# Designing a minibinder against the DNA polymerase III chi subunit

The target was the chi subunit of DNA polymerase III from Sulfurivirga.

Target sequence: MPAWLPDANQRGVVFHVLQTQAPRFRLQHLIRLLEALWAAGRQCDLRLPSEQAVHTLDRQLWQYRADAFLPHALGSEAPETPIRLWADASPQQGDILINLHPQLPEHFKGFKLTLELLDQSPELIERGRERYRTFKKAHAVTPEVLKLTEEMLNP

Starting binder sequence: SSEIEKLTKEKDEVIKRVKESGMKNELRMLLIKLETKIQELKKEPSEETAEEIKQILKEIRDELN

All structures and binding effects described here were predicted by computation, not measured experimentally.

## Candidate 1

Mutating binder Ile15 to Ala and Ile32 to Tyr sharply reduced predicted binding relative to the starting design, which remained the current lead. Ile15, on helix 1, had rested against target Asp67, Ala68 and Phe69, and Ile32, on helix 2, against target Phe69, Pro71 and Thr81. The mutant could not be placed reliably. Alanine may have left a gap, or tyrosine may have crowded the target loops.

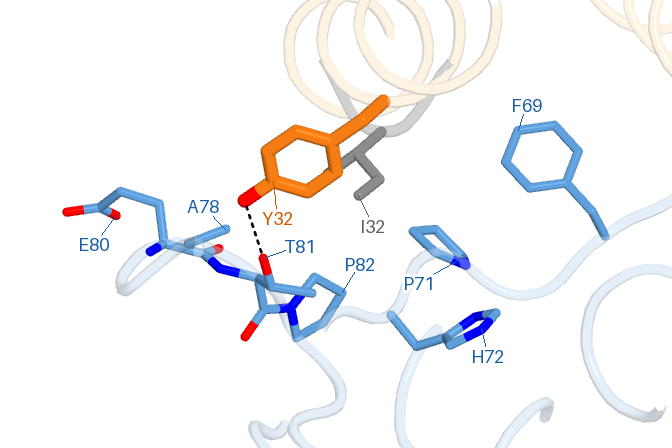
Binder Ile32 to Tyr near target Phe69, Pro71 and Thr81, with the old side chain gray, the new one orange and target residues blue. Only one of the repeated predictions is pictured each time, with dashes for its possible hydrogen bonds; the description keeps to bonds found in a majority of the models.

## Candidate 2

The pairing of Ile15 to Trp with Met23 to Gly was disfavored by the calculation and dropped. Met23, in a binder loop, had touched target Trp62, and glycine has no side chain to offer there. Tryptophan may also have been too bulky beside target Phe69, but no dependable binding geometry emerged to support either explanation.

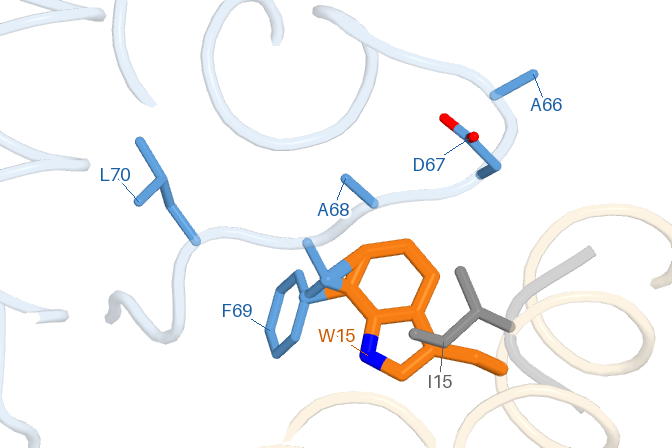
Binder Ile15 to Trp beside target Asp67, Ala68 and Phe69.

## Candidate 3

With Met23 to Ile and Glu35 to Asp, predicted affinity was lower, and neither was kept. Glu35, on binder helix 2, had lain against target Trp38 and Pro71. The new arrangement was uncertain; the shorter aspartate might have fallen short of that surface, or branched isoleucine might have met target Trp62 less well than flexible methionine.

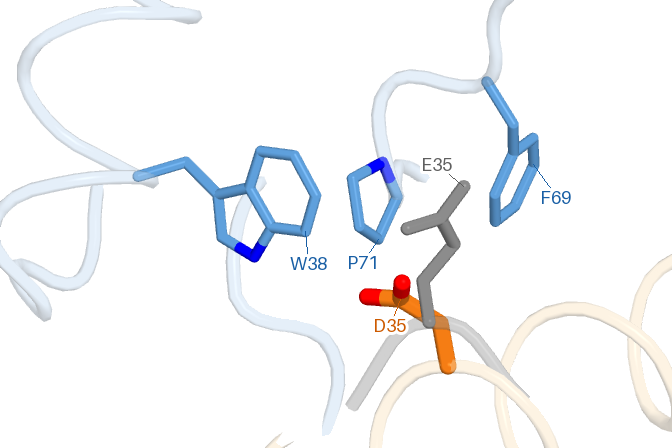
Binder Glu35 to Asp with target Trp38, Phe69 and Pro71.

## Candidate 4

Ile15 to His and Arg28 to Met made the modelled interaction much weaker and were discarded. Arg28, on binder helix 2, had formed a salt bridge with target Asp58 and a hydrogen bond to target His72. Methionine could replace neither, while histidine put a polar ring at a hydrophobic contact. Either might explain why no convincing complex emerged.

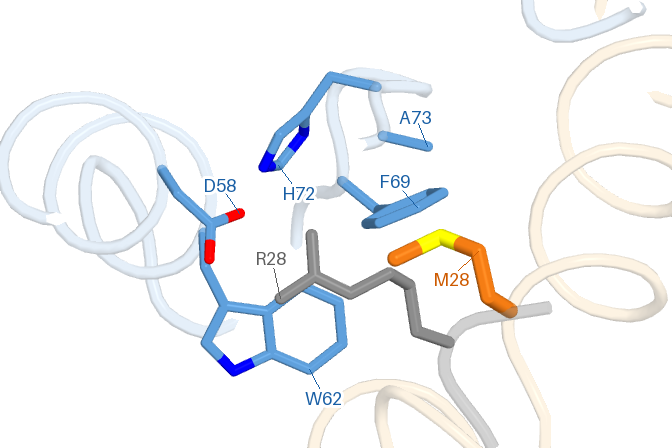
Binder Arg28 to Met near target Asp58, Trp62 and His72.

## Candidate 5

Leu31 to Thr together with Ile32 to Tyr was predicted to be highly damaging, so the current lead stood. Leu31, on binder helix 2, had nestled against target Trp62 and Phe69, aromatic rings that a small polar threonine would probably cover poorly. The binder's placement was unresolved, and Tyr32, shared with candidate 1, was again a possible cause.

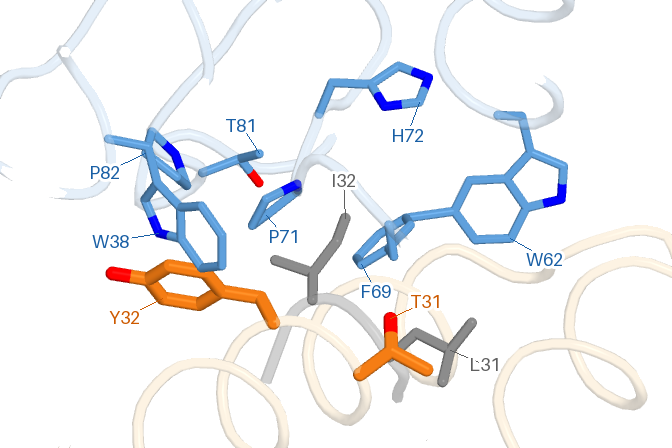
Binder Leu31 to Thr and Ile32 to Tyr with target Trp62, Phe69 and Pro71.

## Candidate 6

Predicted binding was reduced by Lys19 to Ile and Arg28 to Asn, and both were set aside. Lys19, on binder helix 1, had hydrogen-bonded to the backbone of target Trp62, Arg65 and Ala68 while leaning on Trp62 and Ala66. An isoleucine side chain cannot donate such bonds, and asparagine lacks the charge to pair with target Asp58. The model was too uncertain to show new contacts.

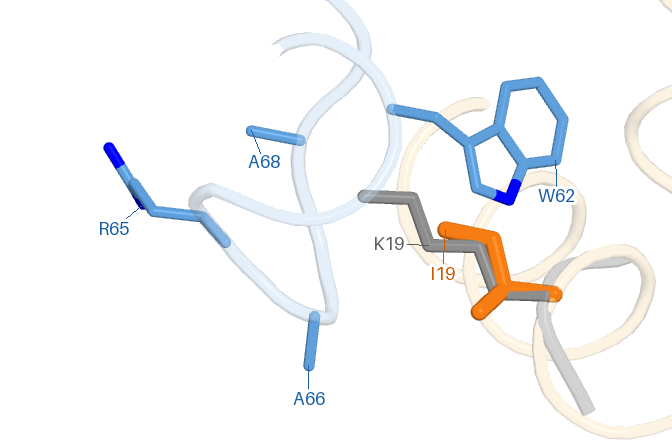
Binder Lys19 to Ile, overlaid on the current lead's pose, with target Trp62, Arg65, Ala66 and Ala68.

## Candidate 7

The calculation strongly disfavored Lys19 to Tyr combined with Leu31 to Ala, and the pair went no further. No clear binding mode was found. Tyrosine probably could not mimic the way lysine's amine engaged the target backbone, and alanine removed most of the side chain that had covered target Trp62 and Phe69.

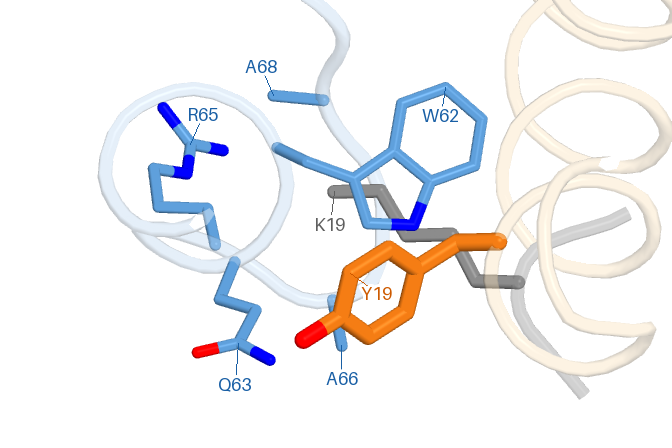
Binder Lys19 to Tyr, superimposed on the current lead's pose, near target Trp62, Arg65 and Ala68.

## Candidate 8

Arg28 to His and Thr36 to Ile greatly improved predicted binding, and this candidate became the current lead. His28 gave up the salt bridge to target Asp58, instead lying against Phe69 and hydrogen-bonding to the His72 backbone. Further along binder helix 2, Ile36 settled onto target Pro82, which threonine had only grazed; a hydrophobic side chain suits a proline ring.

Binder Lys24 took over the Asp58 salt bridge and met target Trp62, while binder Met23 lost its Trp62 contact and binder Glu35 reached target Phe69. The gain could not be assigned to either mutation alone.

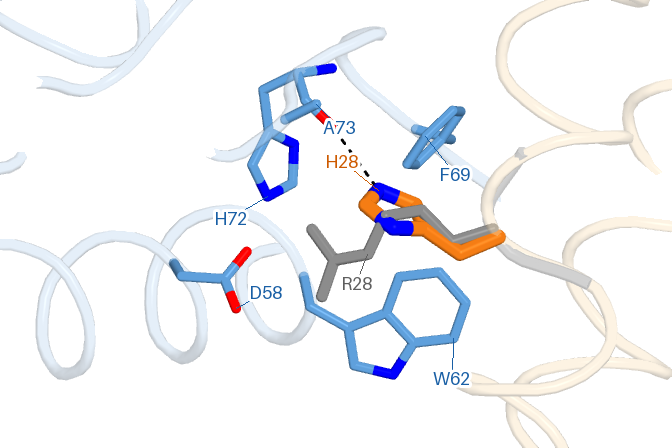
Binder Arg28 to His among target Asp58, Trp62, Phe69 and His72.

## Candidate 9

Lys9 to Ala and Lys16 to Arg, both on binder helix 1, left predicted binding essentially unchanged and were not adopted. Position 9 had no lasting contact in either form. Lys16 had only brushed target Ala66, whereas Arg16 formed a salt bridge with target Asp67. Competition from water may have limited that bridge's value.

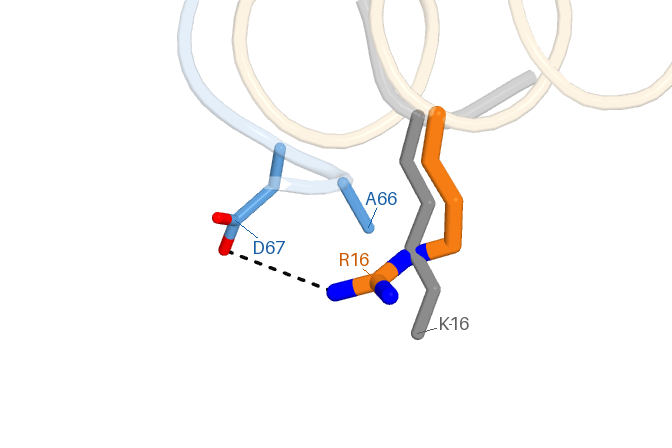
Binder Lys16 to Arg next to target Ala66 and Asp67.

## Candidate 10

Predicted affinity was far lower after Leu31 to Met and Gln39 to Ile, so neither was retained. Met31 preserved the contacts with target Trp62 and Phe69. Ile39, on binder helix 2, still touched target Trp38 but lost glutamine's hydrogen bond to its backbone. That loss seemed the likelier cause, and a new contact between binder Glu35 and Trp38 did not compensate.

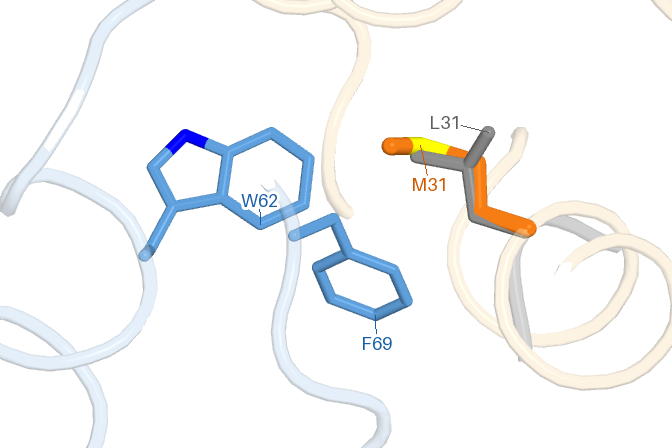
Binder Leu31 to Met with target Trp62 and Phe69.

## Candidate 11

Ile36 to Pro plus Gln39 to Lys was predicted to be very damaging and was rejected. The complex could not be modelled with confidence. Proline may have distorted binder helix 2 where isoleucine had met target Pro82, and lysine may have failed to reproduce glutamine's bond to the target Trp38 backbone.

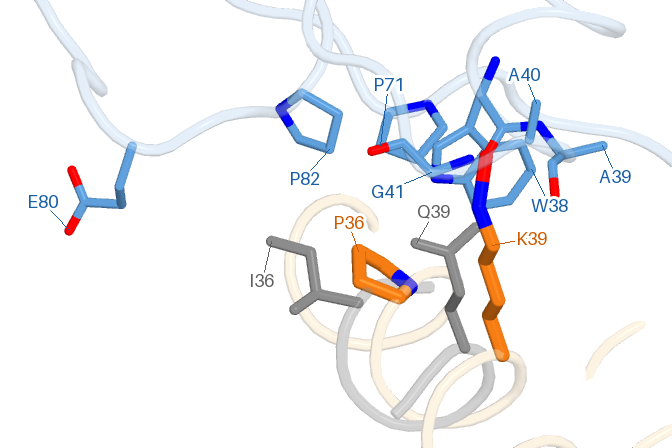
Binder Ile36 to Pro and Gln39 to Lys near target Trp38, Pro71 and Pro82.

## Candidate 12

The modelled interaction became stronger with Asp12 to Ile and Lys54 to Arg, and both joined the current lead. Position 12, on binder helix 1, only skimmed target Asp67 before and after, and position 54, on helix 3, made no persistent contact. The contacts therefore did not explain the gain, although removing a negative charge near Asp67 may have eased repulsion.

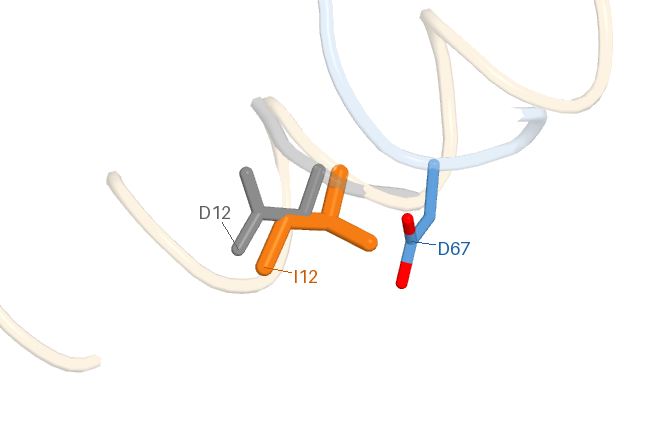
Binder Asp12 to Ile beside target Asp67.

## Candidate 13

Glu40 to Gln and Lys42 to Glu were predicted to be tolerated, with no clear benefit, and the current lead was kept. Neither position on binder helix 2 engaged the target consistently before or after, which probably explained why altering their charges mattered little.

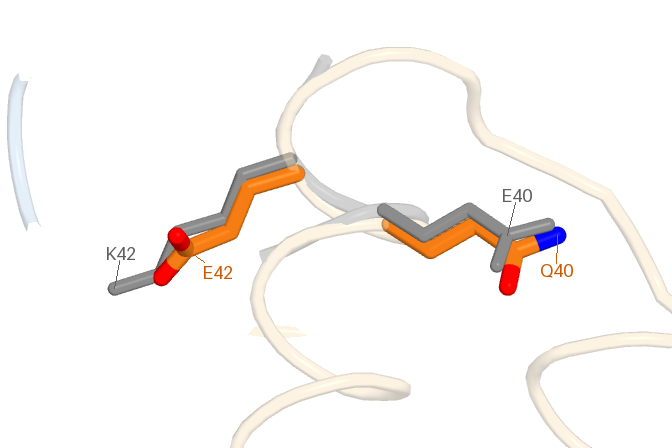
Binder Glu40 to Gln and Lys42 to Glu, with no target residue close enough to draw.

## Candidate 14

Lys24 to Met and Ile32 to Trp lowered predicted affinity substantially and were abandoned. Uncharged methionine could not maintain the salt bridge from binder helix 2 to target Asp58. Tryptophan, like tyrosine earlier, may have overfilled the space by target Phe69, Pro71 and Thr81, although no trustworthy structure was obtained.

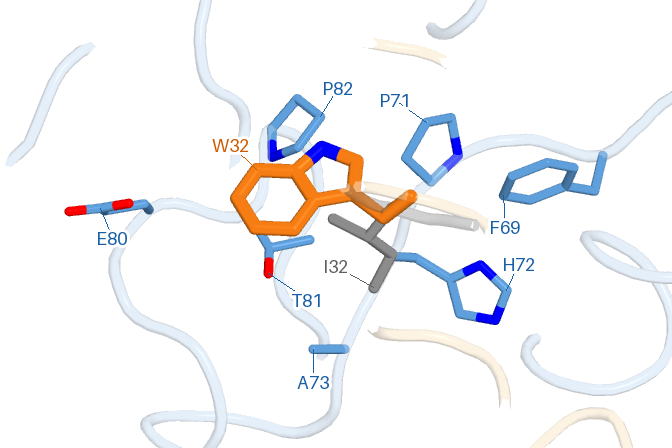
Binder Ile32 to Trp among target Phe69, Pro71, Thr81 and Pro82.

## Candidate 15

Predicted binding stayed about the same with Leu31 to Met and Lys43 to Thr, and neither was carried forward. Met31 again covered target Trp62 and Phe69, while position 43, on binder helix 2, formed no stable contact. Binder His28 gained a contact with target Trp62, and binder Gln39 a hydrogen bond to the target Ala39 backbone. This apparent tolerance of methionine pointed to Gln39 to Ile as the main problem in candidate 10.

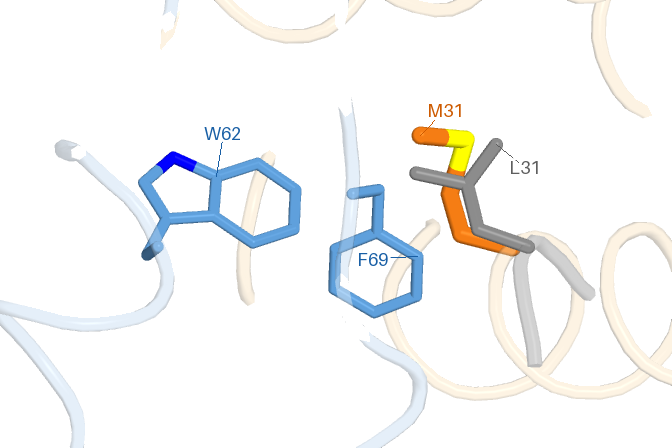
Binder Leu31 to Met alongside target Trp62 and Phe69.

## Candidate 16

Lys19 to Tyr and Lys24 to Tyr were heavily disfavored by the calculation, leaving the current lead in place. Both binder lysines had touched target Trp62, with Lys19 bonding to the target backbone and Lys24 pairing with target Asp58. The mutant had no well-defined placement, plausibly because neutral aromatic rings could not replace those charged amines.

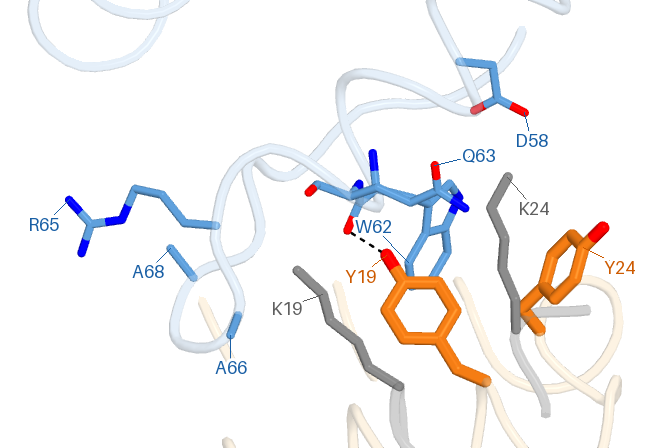
Binder Lys19 to Tyr and Lys24 to Tyr with target Asp58, Trp62, Arg65 and Ala68.

## Final design and target preferences

Candidate 12 was the best overall, with predicted binding greatly improved over the start. It carried Asp12 to Ile, Arg28 to His, Thr36 to Ile and Lys54 to Arg, and its interface was modelled with confidence.

Final binder sequence: SSEIEKLTKEKIEVIKRVKESGMKNELHMLLIKLEIKIQELKKEPSEETAEEIRQILKEIRDELN

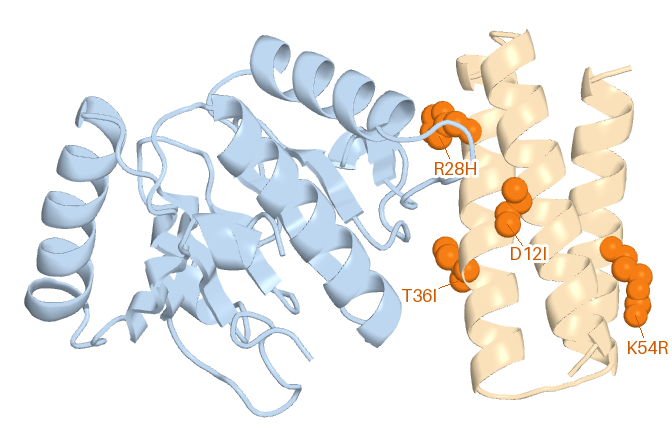
The whole final complex, with the target pale blue, the binder pale orange and side chains that differ from the start as orange spheres.

The predictions favored medium-sized aliphatic binder residues over the target's aromatic and proline rings: Ile15 on Phe69, Val18 on Trp62, Leu31 or Met31 on both, Ile32 on Phe69 and Pro71, and Ile36 on Pro82. They also favored polar anchors, with binder Lys19 and Gln39 bonding to the target backbone and Lys24 pairing with target Asp58. Binder His28 was favored alongside Ile36, though it was not among the final model's main contacts.

The calculations disfavored candidates with large aromatics at binder positions 15 or 32, small residues at 15 or 31, proline within helix 2, or replacement of the polar anchors. Because mutations always came in pairs, these preferences for individual positions remained inferences.